Designing a nanobody against a bacterial acyl-CoA thioester hydrolase

The target was a bacterial acyl-CoA thioester hydrolase: MHTLPIQLRFNDIDTMGHVNNAVIMEFFDLGKARFFHECGFDTDMEDFTVMVVHVEVDFRGQIHLYDNVSVETAVERVGNKSLHLFQRVVKADGTLCAECRTVMSGYSRSAGTSAAIPDAVRALLTA

The starting nanobody, numbered sequentially along its chain, was: EVQLVESGGGVVQPGGSLRLSCVASRITLSSYNNAWYRQTPGNQRDWLATITRGGRLLYADSVKGRFTVSRDNAKNTVYLQMNSLRPEDTALYYCRDWRHGYWGQGTLVTVSS

In silico complex, binder last:
């Protein structure tokens, strides 16, 4: 799995003394963005992009300011028009803090509708 | 306008080799992913190989182990080294950067005895 260390900020902590759930969603987004960048998936590709259409999150454990956490990202499956991602937020000791499954749909800008994942993009995501 | 010009095609015997070149103008190829495609009459263009802006190399299963993509940034040129050519590799070959999507005239490769 791709791994991104997260730098926690003081303002990530809510009034209950933990990283806010909405901030954890930002960690998942950052992990996904870094994964695409590093595998070479260029989202400014002419006439093709992916859009999030479904997200499921389970919050499994609390994160505190001085915890060392990372976001892990993997492709679970590439369908004809869909991309299925699995992500986790984990502490350095292996504690699972959150899990996220995301479905993204391929999209053609010119057609204004869903589109099949091009073979070149599929190869970037599965290699 | 961005131009990508393919060259190096020709007629070869089965088992032979060719090196295709793609020279770009008005775009720096190393800033983008660059890919090779081929097309036979009546069919869609098939993706063959990609070199990413970060230097990752990716190949379609049909050419893996036989074809090699590379880039010379100083010459703003992408290459496709084709080895162990087969009759089914006969096609018109195109290069493409992902951002601009233009298709040139291509370069014809014919593999026949």
């Amino acid at each position: 799995m791709h791994t991104l260390p997260i730098q926690l900020r003081f303002n990530d902590i809510d009034t209950m003394g933990h990283v806010n759930n909405a901030v954890i969603m930002e960690f998942f987004d950052l992990g996904k963005a870094r994964f695409f960048h590093e595998c070479g998936f260029d989202t400014d590709m002419e006439d093709f992009t992916v859009m999030v259409v479904h997200v499921e999150v389970d919050f499994r454990g609390q994160i505190h300011l001085y915890d060392n956490v990372s976001v892990e990202t993997a492709v679970e499956r590439v369908g004809n028009k869909s991309l299925h991602l699995f992500q986790r937020v984990v502490k350095a000791d292996g504690t699972l803090c959150a899990e996220c499954r995301t479905v993204m749909s391929g999209y053609s800008r010119s057609a204004g509708t869903s589109a099949a994942i091009p073979d070149a993009v599929r190869a970037l995501l599965t290699a | 306008e961005v131009q990508l010009v393919e060259s190096g095609g020709g007629v070869v015997q089965p088992g032979g080799s060719l090196r295709l070149s793609c020279v770009a103008s008005r775009i720096t190829l190393s800033s983008y992913n660059n890919a090779w495609y081929r097309q036979t009459p009546g069919n869609q263009r098939d993706w063959l190989a990609t070199i990413t802006r970060g230097g990752r190399l990716l190949y379609a299963d049909s050419v893996k182990g036989r074809f090699t993509v590379s880039r010379d940034n100083a010459k703003n040129t992408v290459y496709l080294q084709m080895n162990s050519l087969r009759p089914e590799d006969t096609a018109l070959y195109y290069c493409r950067d992902w951002r601009h999507g233009y298709w040139g005239q291509g370069t014809l490769v014919t593999v026949s005895s």

Every structure and outcome described here was computed, and none comes from a binding experiment.

1. The variant T50L/W98K changed two loops of the starting nanobody. T50 in CDR2 had grazed target A120, while W98 in CDR3 had rested against target M45, A120, V121 and L124. The calculation disfavored the pair, so the starting sequence remained the working design. L50 made only light contact, and K98 formed a salt bridge with target E46, while binder R96 and R99 lost theirs to target E46 and D44. The lysine may have competed with its neighbors for this acidic loop, although neither substitution was tested alone.

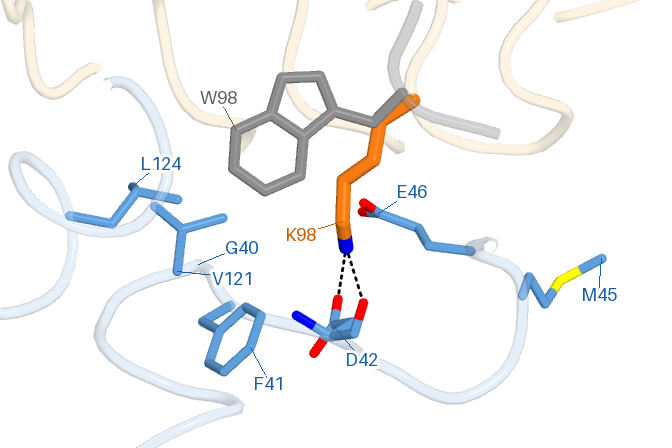
W98K near target M45, E46, V121 and L124, with the old side chain in gray, the new one in orange and target residues in blue. Dashes in these pictures mark polar contacts in a single prediction; the text goes by what most predictions agree on, which may be fewer bonds.

2. T50I/R99K altered the same threonine along with CDR3 residue R99, which had formed a salt bridge with target D44. This variant was favored and became the working design. K99 kept the salt bridge, I50 brushed target L124 in place of A120, and binder L58 gained contact with target A127. Isoleucine plausibly suited the nonpolar helix face better than threonine, but the gain could have come from either substitution.

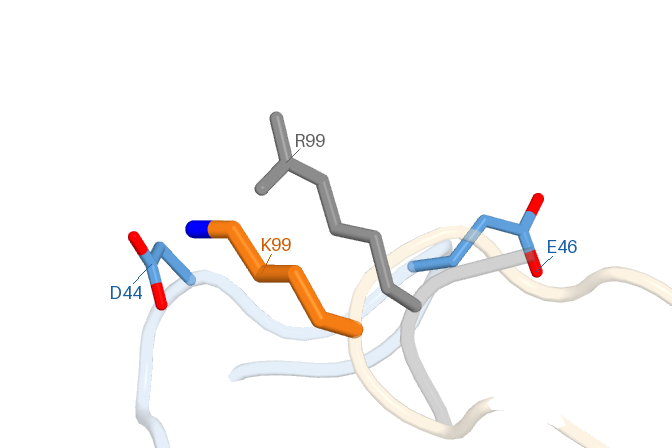
R99K beside target D44 and E46.

3. R96F/G101A changed two CDR3 residues facing target E46: R96 had made a salt bridge with it, and G101 had only skimmed it. The calculation disfavored the variant. F96 found no lasting contact, A101 added nothing over glycine, and binder L58 lost its contact with target A127. Giving up a charge pair with nothing in return was a likely cost.

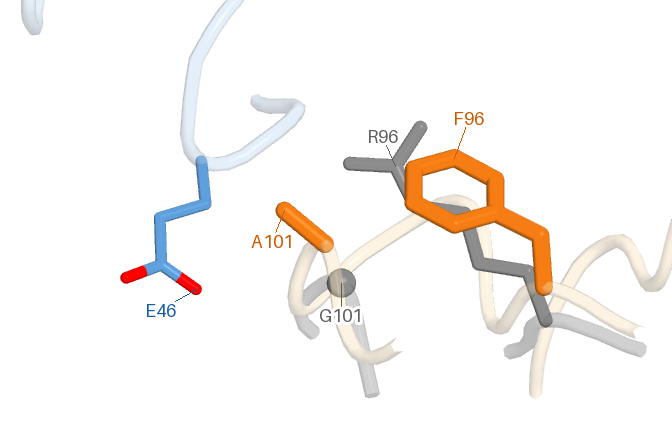
R96F and G101A with target E46.

4. G101Y placed a large aromatic side chain at that same glycine on the fringe of target E46. It was disfavored, and the glycine stayed. Y101 lay against target E46 and D47 and hydrogen-bonded to E46 through its own backbone, while binder I50 settled onto target L124. However, binder R96 lost its salt bridge to target E46, and binder R53 lost a hydrogen bond to target H37. The new contacts apparently did not repay the disturbance around them.

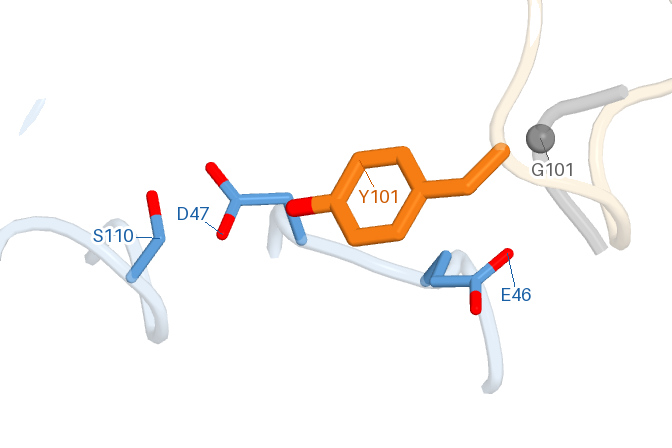
G101Y with target E46, D47 and S110.

5. L58W/K99Y put aromatic residues in CDR2 and CDR3. L58 had covered target A123, L124 and A127, and K99 had paired with target D44. The calculation strongly disfavored this variant and could not place it reliably on the target. Tryptophan may have been too bulky for the helix face, and tyrosine could not supply a positive charge to the acidic loop; either could have been responsible.

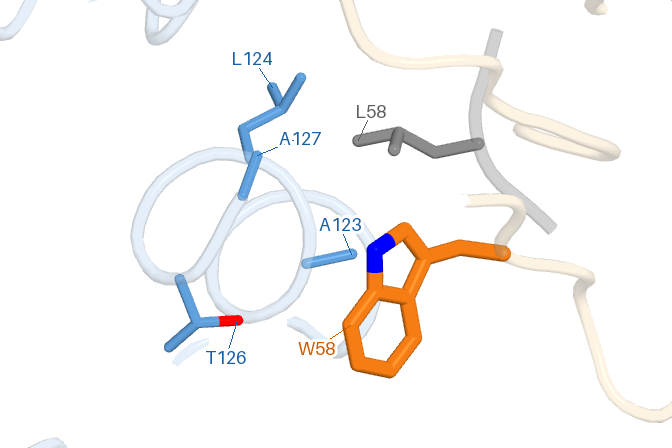
L58W with target A123, L124, T126 and A127.

6. W98E put an acid in place of the CDR3 tryptophan that lay on target M45, A120, V121 and L124. The substitution was favored by the calculation and was carried forward. E98 only grazed target M45 and A120. Elsewhere, binder I50 packed against target L124, and binder R56 and K99 gained hydrogen bonds to the backbone of target A127 and D44, respectively. Binder R53 lost its links to target H37 and D42, and binder R96 its salt bridge to target E46. Removing the large ring may have let the nanobody settle differently, but these mixed changes do not fully explain the gain.

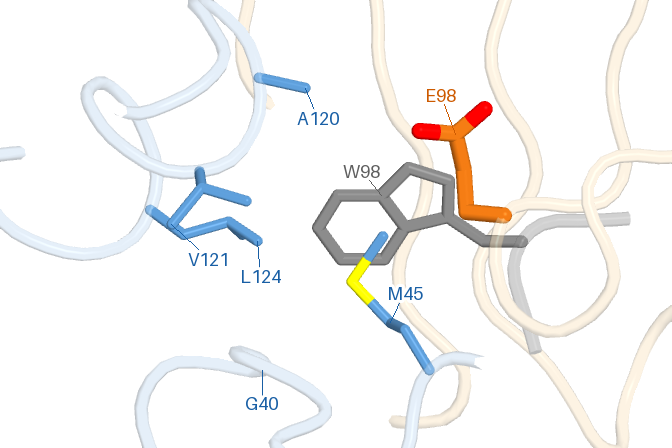
W98E among target G40, M45, A120, V121 and L124.

7. T52F enlarged a CDR2 residue that sat against target G40. The result was strongly disfavored, with no dependable model of the complex. Because glycine has no side chain, a partner can approach its backbone closely, and a phenyl ring probably did not fit where the threonine had.

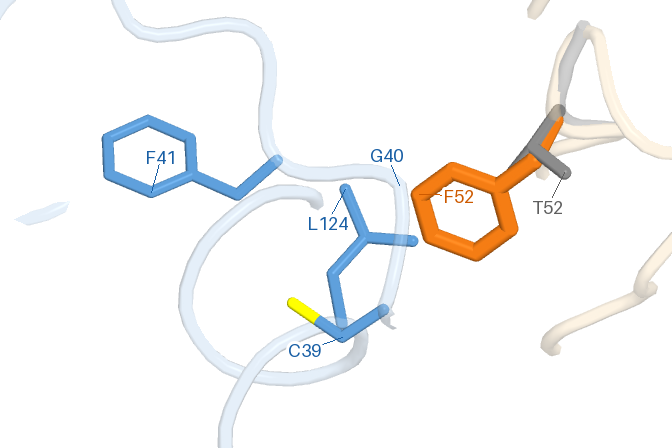
T52F laid onto the working design's pose, with target C39, G40, F41 and L124.

8. N33P replaced the CDR1 asparagine that hydrogen-bonded to the backbone of target G40. The calculation disfavored it by a wide margin. P33 scarcely reached that glycine, binder T52 shifted from target G40 to L124, and binder R56 lost its packing on target C39 and its hydrogen bond to A127. Proline cannot donate a hydrogen bond and also restricts the backbone, so it may have both removed an anchor and displaced the adjacent loop.

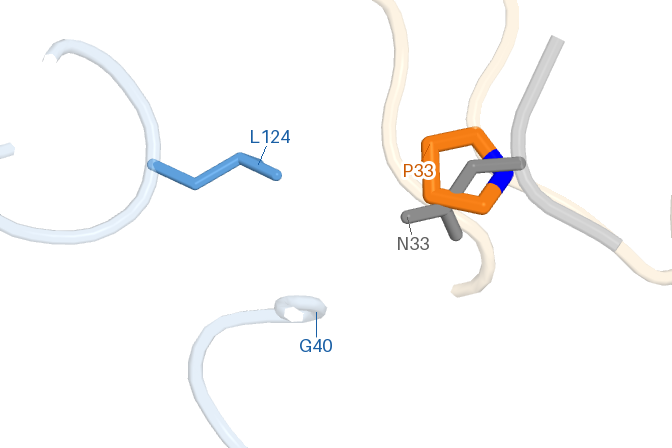
N33P with target G40 and L124.

9. R53S/L58V/K99R shortened two CDR2 residues and restored the original arginine in CDR3. R53 by now had no stable partner, L58 touched target A123, L124 and A127, and K99 formed a salt bridge with target D44. The calculation favored the combination, which became the working design. S53 made no lasting contact, and V58 retained the two alanines. R99 lay across target D42 and D44, moving the salt bridge to D42 while keeping hydrogen bonds to the backbone of D44 and E46. Arginine's broader charged group may have spanned this loop better, though its contribution was not isolated.

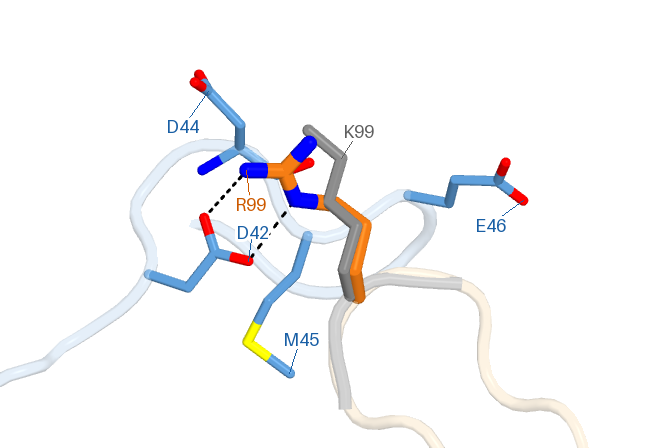
K99R with target D42, D44, M45 and E46.

10. N33Y/R56W changed two residues that bonded to the target's backbone: N33 at G40, and R56, in CDR2, at C39, L124 and A127. The variant was heavily disfavored, and its position on the target was uncertain. Bulky rings probably could not reproduce these hydrogen bonds, which depend on precise distance and direction.

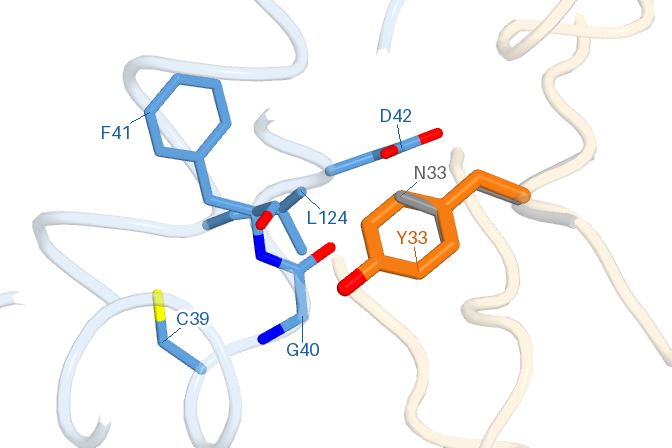
N33Y laid onto the working design's pose, with target C39, G40, F41, D42 and L124.

11. I50L exchanged the CDR2 isoleucine resting on target L124 for its isomer. The calculation was essentially indifferent, and I50 was retained. L50 kept that contact, and binder R56 and V58 also came against target L124, while a few contacts elsewhere lapsed. Either aliphatic shape seemed to serve here, which hinted that W98K had been the costlier part of variant 1, albeit in a different background.

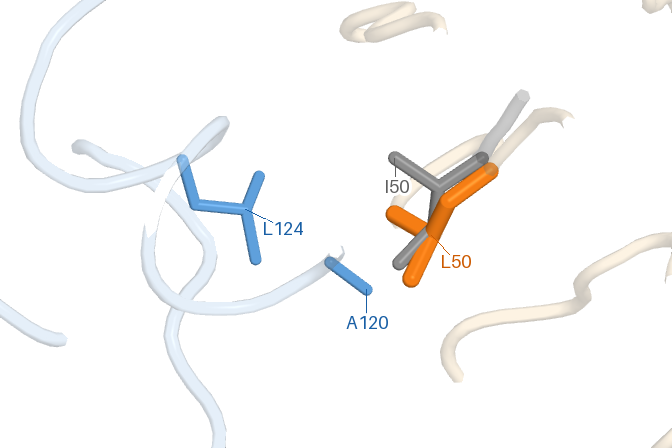
I50L beside target A120 and L124.

12. R56K/V58L/R99K made three conservative substitutions. R56 had bonded to the backbone of target C39, L124 and A127, V58 had touched target A123 and A127, and R99 had spanned target D42 and D44. This variant was disfavored. K56 kept only the bond to C39, L58 regained target L124, K99 paired with D44, and binder T52 came away from target G40. Since L58 and K99 had both served in earlier working designs, the lost bonds at position 56 were a plausible cause, but undoing part of variant 9 could also explain the result.

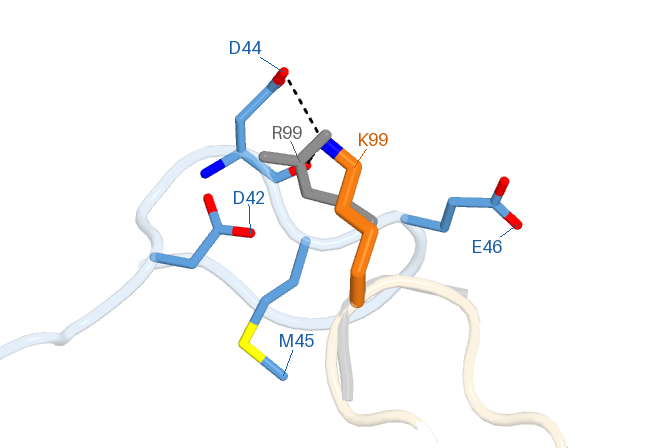
R99K with target D42, D44, M45 and E46.

13. G54R added a long, charged side chain at a CDR2 glycine that had no regular contact with the target. It was neither favored nor disfavored, and G54 stayed. R54 lay against target H37 and hydrogen-bonded to it. Such a peripheral contact may have only just repaid the cost of ordering a flexible side chain and stripping away its water.

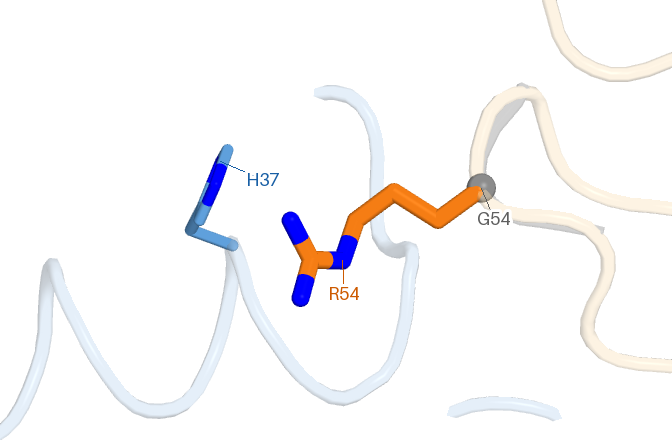
G54R next to target H37.

14. T52Y replaced the threonine against target G40 with another hydroxyl-bearing residue. The calculation strongly disfavored it and gave no trustworthy binding arrangement. Together with T52F, this suggested that the position lacked room for an aromatic ring, with or without a hydroxyl.

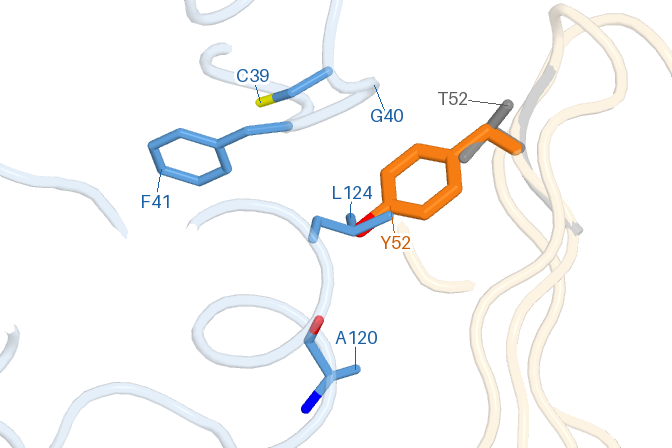
T52Y laid onto the working design's pose, with target C39, G40, F41, A120 and L124.

15. N33Y/R56M/H100R touched all three CDRs. N33 had bonded to target G40, R56 to target C39, L124 and A127, and H100 had leaned on target E46. The variant was disfavored by a large margin, and its contacts could not be assigned with confidence. Methionine has much of arginine's length but none of its side-chain hydrogen-bond donors. That may have mattered, although N33Y, shared with variant 10, or H100R could also have been the cause.

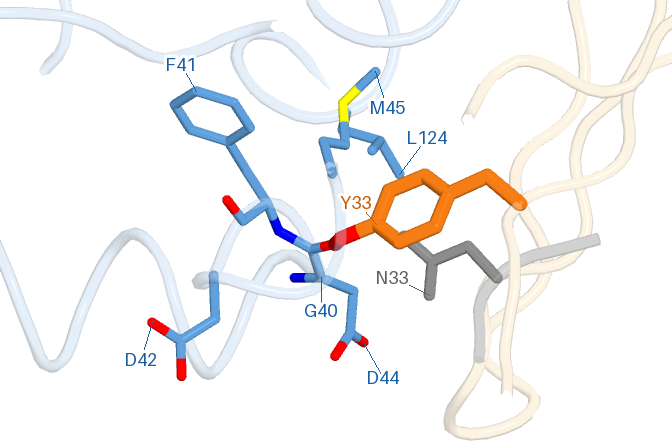
N33Y with target G40, F41, D42, D44, M45 and L124.

16. R56Y/E98H replaced the same CDR2 arginine and the CDR3 glutamate that lightly touched target M45 and A120. The calculation strongly disfavored the pair and found no convincing placement for it. Here N33 was intact, and R56 had far more contacts to lose than E98, so the arginine's removal was the likelier explanation. An effect of the histidine could not be excluded.

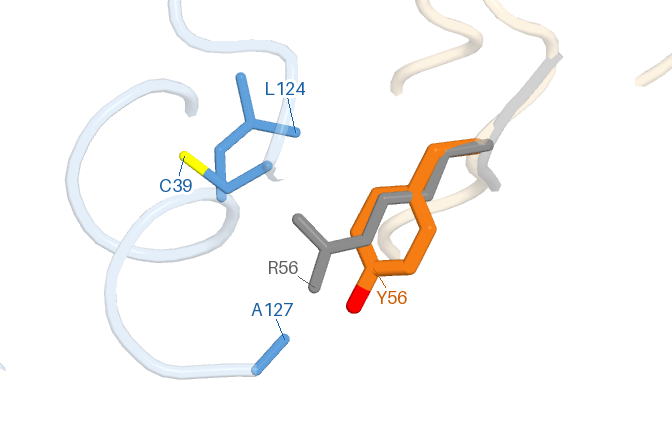
R56Y laid onto the working design's pose, with target C39, L124 and A127.

17. N33I/R56L/R99Y put more hydrophobic residues at three polar positions: N33 at target G40, R56 between target C39 and the terminal helix, and R99 on the target's acidic loop. It was sharply disfavored, leaving no reliable complex to inspect. Several hydrogen bonds and a salt bridge were probably sacrificed together, and their separate costs remained unknown.

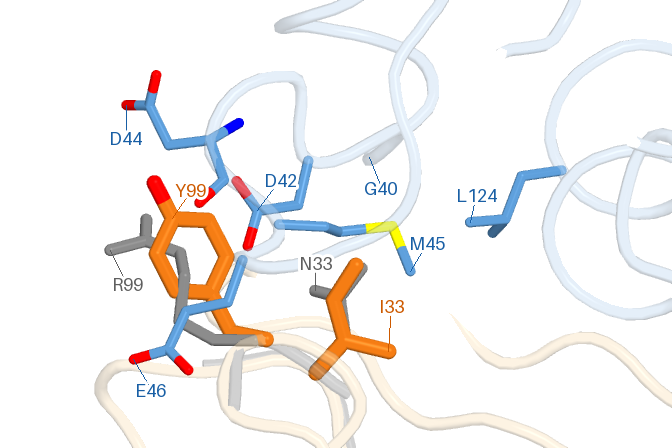
R99Y and N33I laid onto the working design's pose, with target G40, D42, D44, M45, E46 and L124.

18. V58A trimmed the CDR2 valine that rested on target A123 and A127. The calculation rated it about level with the working design, which kept V58. A58 touched only A123, binder R56 lost its bond to target A127, and binder T52 gained contact with target L124. Small adjustments nearby may have offset the lost packing.

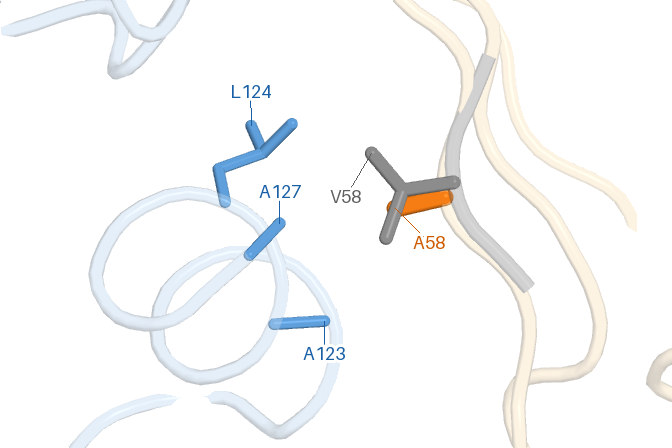
V58A with target A123, L124 and A127.

The best design overall was variant 9, which the calculation strongly favored over the start and modelled with a confident interface. It carried T50I/R53S/L58V/W98E, with position 99 back at its original arginine: EVQLVESGGGVVQPGGSLRLSCVASRITLSSYNNAWYRQTPGNQRDWLAIITSGGRLVYADSVKGRFTVSRDNAKNTVYLQMNSLRPEDTALYYCRDERHGYWGQGTLVTVSS

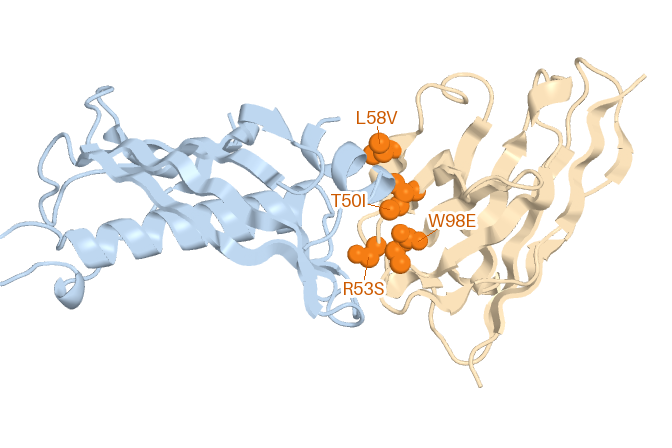
The whole final complex, with the target in pale blue, the binder in pale orange and the side chains that differ from the start as orange spheres.

For this target, the predictions favored a binder that hydrogen-bonded to exposed backbone. Binder N33 did so at target G40, and binder R56 at target C39, L124 and A127. Every variant that replaced either was disfavored, although R56 was never changed alone. The target's acidic loop was best met by a positive side chain at binder position 99, where arginine reached target D42 and D44 and lysine also served, with binder H100 alongside on target E46.

On the target's terminal helix, the predictions favored modest nonpolar side chains beside framework W47, which lay on target D119, A120 and A123 and was never varied. Isoleucine or leucine suited binder position 50, and valine or alanine sufficed at 58. Compact threonine suited binder position 52, and glutamate was preferred to tryptophan at 98 despite making less contact. The changes to avoid were aromatic rings at 52, proline at 33, tyrosine at 101, and combinations that traded the polar side chains at 33, 56 and 99 for hydrophobic ones. Extra contacts at the edge of the interface did not by themselves improve predicted binding.